Our target is an anti-sigma factor antagonist from Micrococcales: MAADESGGIALRERTDASVVEVWGEIDVAMRSQAGAALATLLQRDLPVVVDMSGVTFMDSTGIAFLVQLASIGRAEGLAVTMVDPPAAVAEVLDIIGIAEIFDREPAAV

We start from this 91-residue minibinder: SMQEALLNLLVAVIQLTPENVEARKDEIREQIREVRREFRGNPEVEELVDILEEMLEELLEVPEEEFDRVFSYLGNRAIAQLIRAEAAANQ

Backbone model:
Amino acid sequence: MAADESGGIALRERTDASVVEVWGEIDVAMRSQAGAALATLLQRDLPVVVDMSGVTFMDSTGIAFLVQLASIGRAEGLAVTMVDPPAAVAEVLDIIGIAEIFDREPAAV
Amino acid sequence: SMQEALLNLLVAVIQLTPENVEARKDEIREQIREVRREFRGNPEVEELVDILEEMLEELLEVPEEEFDRVFSYLGNRAIAQLIRAEAAANQ
């Protein structure tokens, strides 16, 4: 059975970090993947890198995931870096006032 | 940019889950009252707060299996209204 999801959220384990890869269209279908990534990064207790270079669209579900991640980073003292967010996502995070919680990379390929 | 009280309310509502909504409801209702008082006469902010209040109250009523659908629908309206309110503030 072929996958029919238009996007995804997956955590890749690195020795020194949790790399959360985000790609495609992020909507309510990704809630389970987001929850799994959050649970794993909490258990690992390592710096987090959110790679958004592959994101084409993100709705309120995706924004909530990023808010939860920012909240966890602050509460747990975990460094969180966001890589290459789409301009529209970055604008919403700026409006919400949580953009400064993420360290940002201007380019990551 | 938006006032801190309004943004704290938005963040509190979009972090709601089936597991925490009952525990958070009274705190969020108080935040709603405070923001409405602070932003009285600002129609774009009042509309955002109306959406956030609807979101809280609907999420309290819906079965767990409907939670994500309601959250997404009202959350998307809230983000759209946030953008409109920010645009109005910059004029």

The binder's first and fourth helices cover hydrophobic target residues, including Ala64, Val67, Ile95 and Ile96, and reach the polar Ser60 and Arg31. All the structures and binding changes here are computed predictions, not observations. Each variant modifies the best binder so far, which we call the template.

We begin with Leu52→Phe and Phe71→His. Leu52 has no lasting target contact, while Phe71 rests on target Ala64. Our model suggests that the pair leaves recognition about the same, so we keep the template. Neither new residue holds a contact, so the one with Ala64 seems dispensable here.

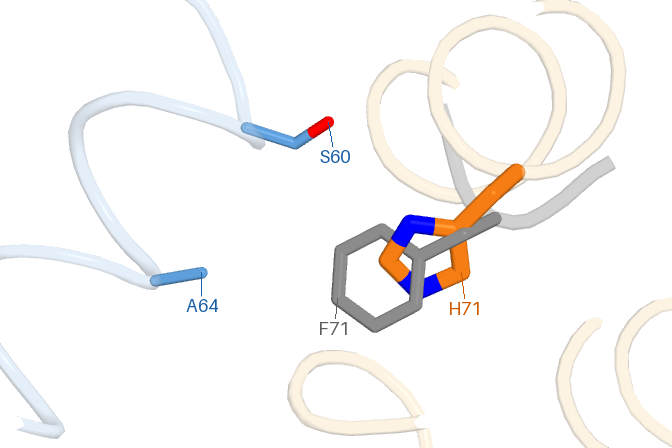
Phe71→His near target Ser60 and Ala64, with the old side chain gray, the new one orange and target residues blue. In every panel, a dashed line is a polar contact in that particular model; only those that persist from model to model count as bonds in the text.

Next come Gln15→Arg and Phe67→Ser. Gln15 lies against target Val67, and Phe67 grazes target Arg31. The predicted interaction loses much of its strength. No reliable placement emerges, perhaps because a charge suits that hydrophobic spot poorly.

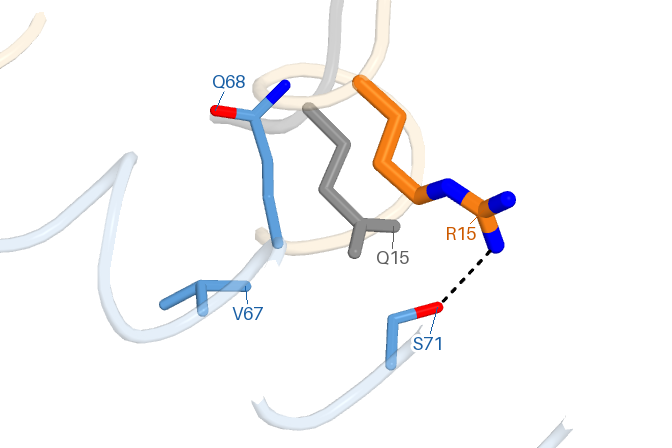
Gln15→Arg near target Val67, Gln68 and Ser71.

Now take Gln15→Lys, again at target Val67, with Gly75→Ser, where glycine skims target Ser60. The change is predicted to be strongly affinity-reducing. The binding geometry is uncertain, though either the charge or crowding at Ser60 could be responsible.

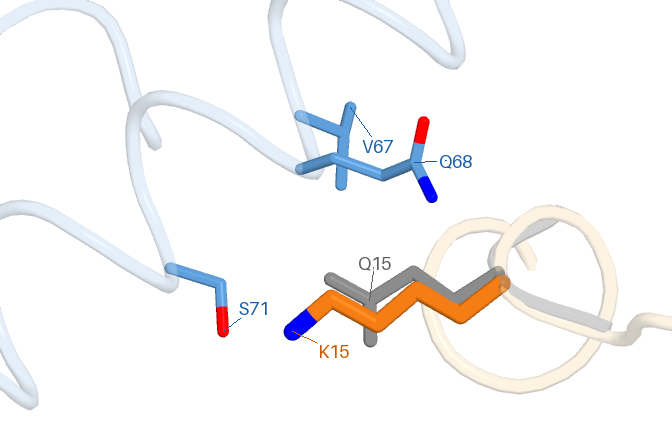
Gln15→Lys, laid onto the template's pose, near target Val67, Gln68 and Ser71.

Phe71→Leu and Asn76→Tyr replace the ring on target Ala64 and an amide hydrogen-bonded to target Ser60. Our model suggests that they greatly hinder recognition. It cannot place this binder confidently, but tyrosine may be too bulky to reproduce asparagine's bonds.

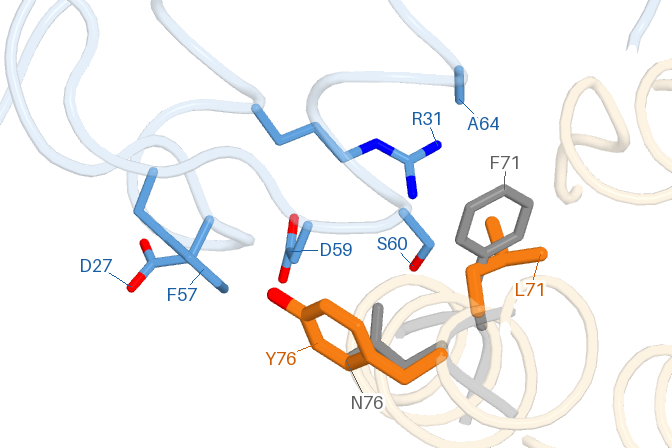
Asn76→Tyr and Phe71→Leu, laid onto the template's pose, near target Asp59, Ser60 and Ala64.

Leu82→Phe and Glu86→Asn alter two residues that touch target Ile95. The modelled interaction is far weaker than the template's. With no trustworthy complex, we have no contacts to explain why.

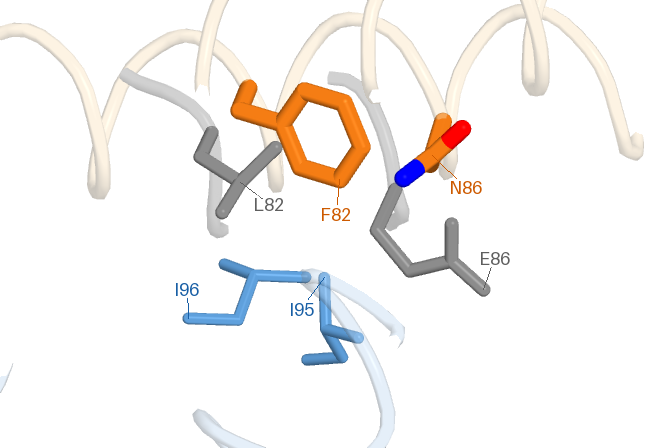
Leu82→Phe and Glu86→Asn near target Ile95 and Ile96.

Consider Gln15→Ala, Ser72→Asn and Glu86→Val, whose original residues meet target Val67, Ser60 and Ile95, respectively. We expect an affinity-reducing change. The binder's position is doubtful, leaving the cause open.

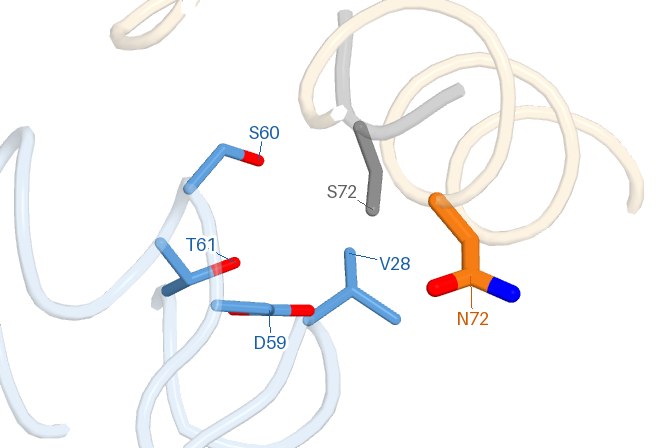
Ser72→Asn near target Val28, Asp59, Ser60 and Thr61.

In Leu10→Phe with Ile83→Val, the leucine sits on target Ile96, and the isoleucine brushes target Val92 and Ile95. Our model suggests that the pair enhances recognition, making this our template. Phe10 keeps the Ile96 contact, and Val83 remains peripheral. Binder Ile79 moves from target Val92 to Ile63, while binder Phe71 reaches target Ser60, so the benefit may come from repacking.

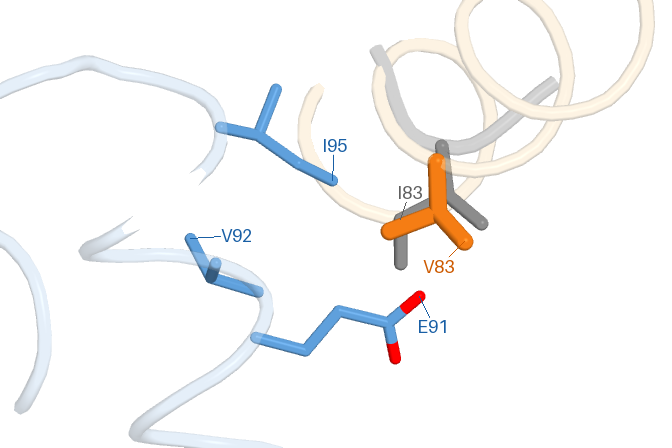
Ile83→Val near target Glu91, Val92 and Ile95.

We turn to Asp68→Ser, Arg69→Lys and Phe71→Tyr. Asp68 touches target Val28 and forms a salt bridge with Arg31, Arg69 has no steady partner, and Phe71 meets target Ser60 and Ala64. The predicted interaction roughly keeps its strength, and the template stays. Ser68 hydrogen-bonds to Arg31 and Tyr71 to Ser60's backbone, possibly offsetting the loss of the salt bridge and of a bond from binder Asn76.

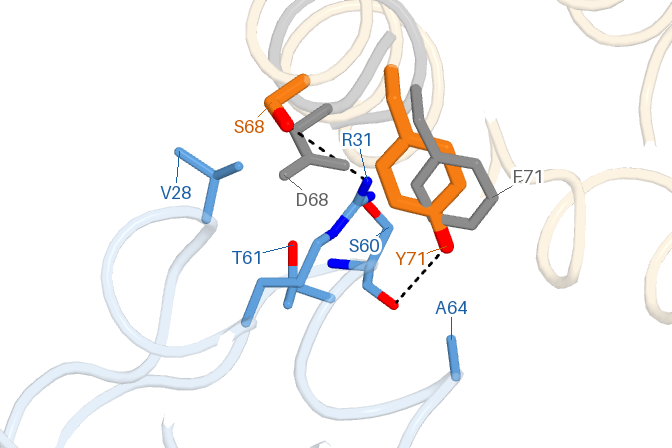
Phe71→Tyr and Asp68→Ser near target Val28, Arg31 and Ser60.

Ile14→Asn, Asp68→Val and Glu86→Phe replace a contact with target Ala64, that same salt bridge, and a contact with target Ile95. The change is predicted to be strongly affinity-enhancing, and it becomes the template. The binder shifts: Asn14 hydrogen-bonds to target Ser60, Val68 keeps only target Val28, and Phe86 covers target Ile95 and Ile96. Binder Gln3 now bonds to the target backbone at Ile96 and Gly97. An amide beside serine and a ring over isoleucines both make chemical sense, but we cannot credit any substitution alone.

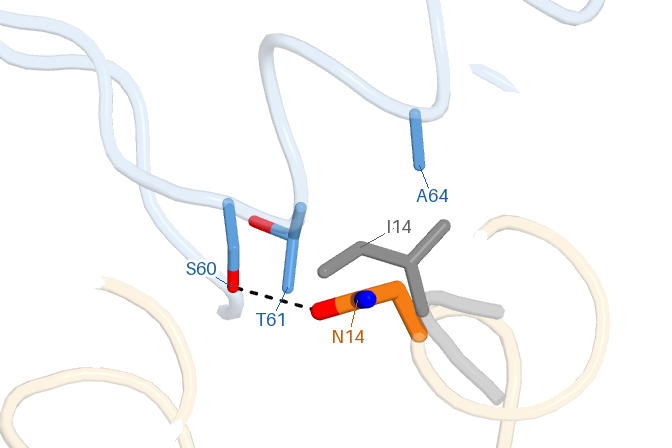
Ile14→Asn near target Ser60, Thr61 and Ala64, with the old binder laid onto the new pose.

Asn14→Gly removes the side chain bonded to target Ser60, while Asn76→Asp alters a residue now grazing target Asp59. Our model suggests that recognition suffers greatly. Gly14 makes a backbone hydrogen bond to target Arg31, and Asp76 stays near Asp59. Losing the Ser60 bond and bringing two acids together are both plausible costs.

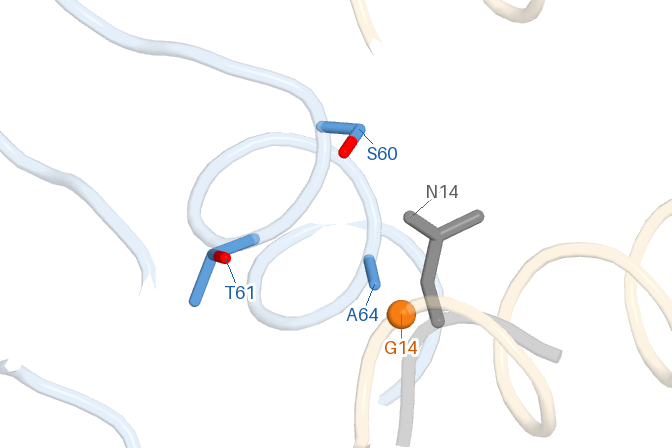
Asn14→Gly near target Ser60, Thr61 and Ala64.

Asn14→Leu changes the same Ser60 partner, alongside Phe71→Leu, whose ring now touches target Val28 and Thr61. The computed interaction loses strength against the template. Leu14 fits against target Ser60, Thr61 and Ala64 without a hydrogen bond, and Leu71 retains only Val28. Packing may not make up for the missing bond and ring.

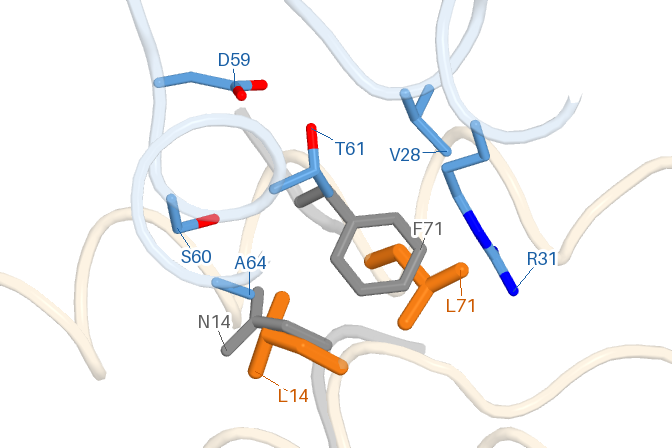
Asn14→Leu and Phe71→Leu near target Val28, Ser60, Thr61 and Ala64.

Gln3→Met and Phe86→Tyr replace the amide holding the target backbone and the ring covering target Ile95 and Ile96. We expect a sharply affinity-reducing change. Met3 loses steady contact, and Tyr86 keeps only Ile96. Methionine cannot supply glutamine's hydrogen bonds, which probably contributes.

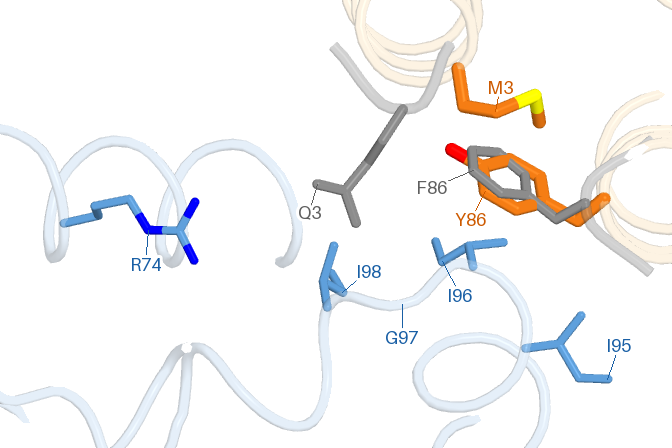
Phe86→Tyr and Gln3→Met near target Ile95, Ile96 and Gly97.

Now consider Leu7→Tyr with Asn14→Ile. Leu7 spans target Val67 and Ile96, while Asn14 meets target Ser60 and Ala64. Our model suggests that the pair severely hinders recognition. The binder moves, putting Tyr7 on target Ile95 and Ile96, and Ile14 on Ala64 and Val67. The hydrogen bonds from binder positions 3 and 14 disappear, a likely source of the loss.

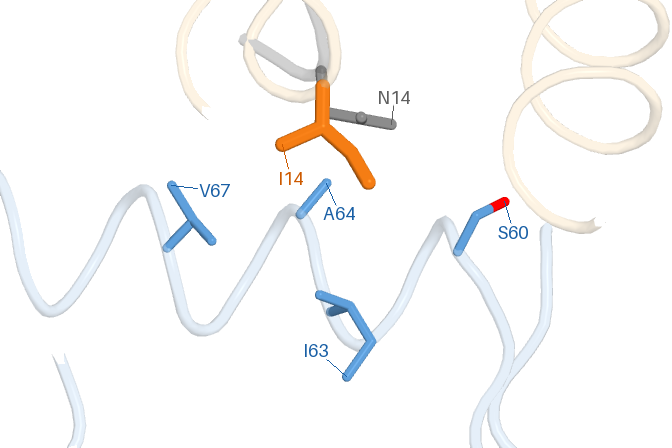
Asn14→Ile near target Ser60, Ala64 and Val67, with the old binder laid onto the new pose.

Gln3→Trp and Asn14→Tyr put aromatics in place of the amides bonded to the target backbone and Ser60. The predicted interaction loses a great deal of strength. Tyr14 still bonds to Ser60, but Trp3 finds no stable contact. That points toward position 3, although tyrosine's bulk may also matter.

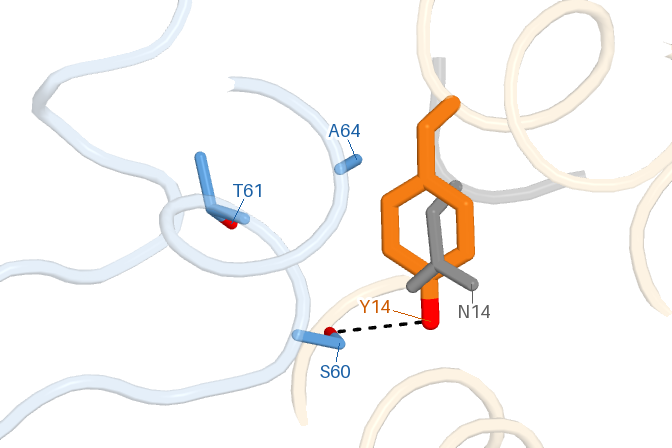
Asn14→Tyr near target Ser60, Thr61 and Ala64.

Asn14→His revisits the Ser60 contact, together with Ile79→Leu, where isoleucine touches target Ser60, Ile63 and Val92. The change is predicted to be affinity-enhancing, and we carry it forward. His14 preserves the hydrogen bond, and Leu79 keeps Ser60 and Ile63. Other contacts rearrange, with binder Gly75 gaining a backbone bond to Ser60, so the pair may seat the helices better around that serine.

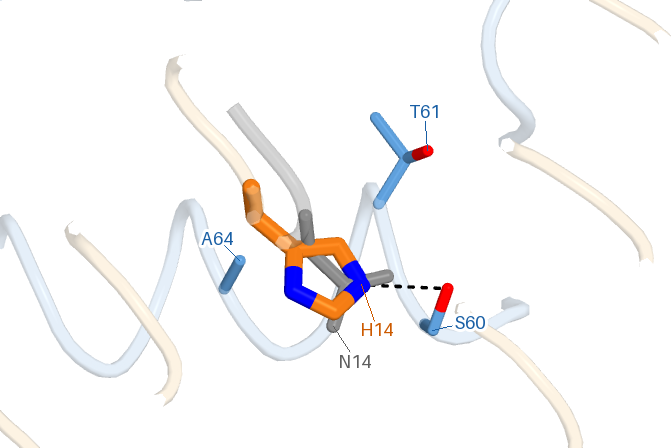
Asn14→His near target Ser60, Thr61 and Ala64.

In Leu79→Lys with Asn90→Tyr, the leucine rests on target Ser60 and Ile63, and the asparagine bonds to target Ile95's backbone. Our model suggests that these substitutions hinder recognition. Lys79 keeps those contacts and bonds to target Met58's backbone, but Tyr90 only brushes the target, and binder Asn76 loses a bond to Ser60's backbone. Those losses, or a charge beside Ile63, may outweigh the gain.

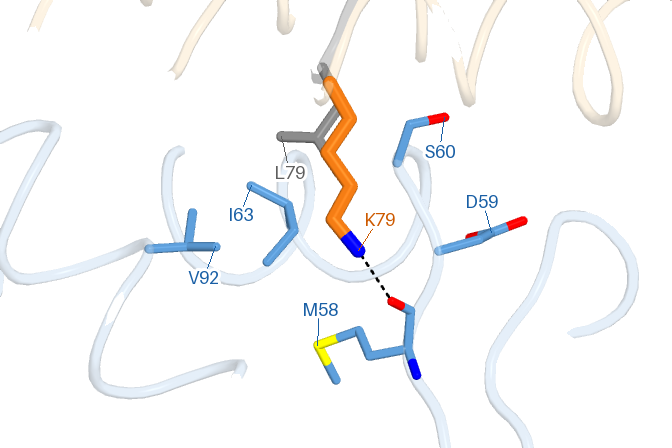
Leu79→Lys near target Met58, Ser60 and Ile63.

Phe10→Ser and Ala87→Val change a ring now on target Ala64 and a methyl grazing target Ile95. The modelled interaction is much weaker than the template's. Ser10 has no lasting contact, Val87 remains marginal, and binder Asn90 loses its bond to Ile95. Removing the ring plausibly leaves a packing gap.

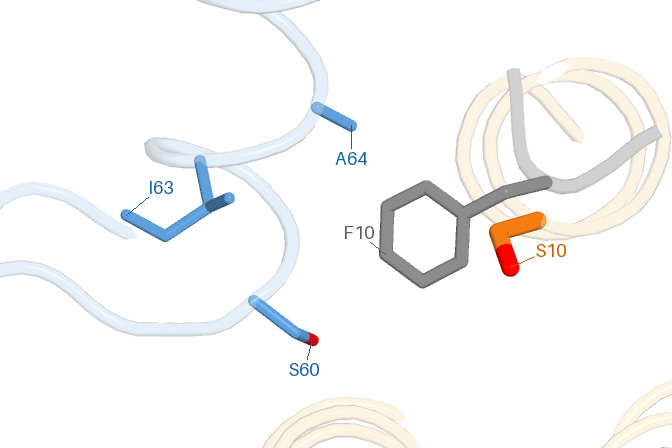
Phe10→Ser near target Ser60, Ile63 and Ala64.

Our best design therefore carries Leu10→Phe, Ile14→His, Asp68→Val, Ile79→Leu, Ile83→Val and Glu86→Phe. Its interface is confidently modelled, and it is predicted to bind far better than the start: SMQEALLNLFVAVHQLTPENVEARKDEIREQIREVRREFRGNPEVEELVDILEEMLEELLEVPEEEFVRVFSYLGNRALAQLVRAFAAANQ

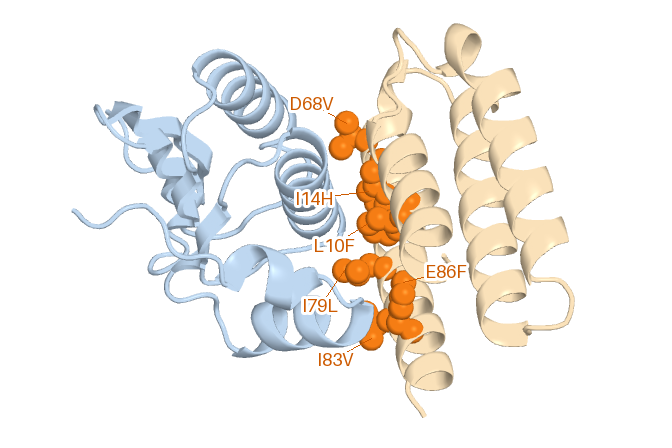
The final complex, with the target pale blue, the binder pale orange and side chains that differ from the start as orange spheres.

So what does this target want? The predictions favor hydrophobic cover: binder Leu7, Phe10 and Val11 over target Ala64 and Val67, binder Leu79 on target Ile63, and binder Leu82, Val83 and Phe86 around target Ile95 and Ile96. Binder Val68 and Phe71 cover target Val28, with no apparent need for the salt bridge to Arg31.

They also favor hydrogen bonds around that packing. Target Ser60 is held by histidine or asparagine at binder position 14, by Asn76 and by Gly75's backbone, while the binder's amides at 3 and 90 hold the target backbone from Ile95 to Gly97. Because the substitutions come in groups, the cautions are inferences. In the binder, the predictions argue against positive charges at 15 or 79, a small polar residue at 10, and replacements that give up the hydrogen bonds at 3, 14, 76 or 90.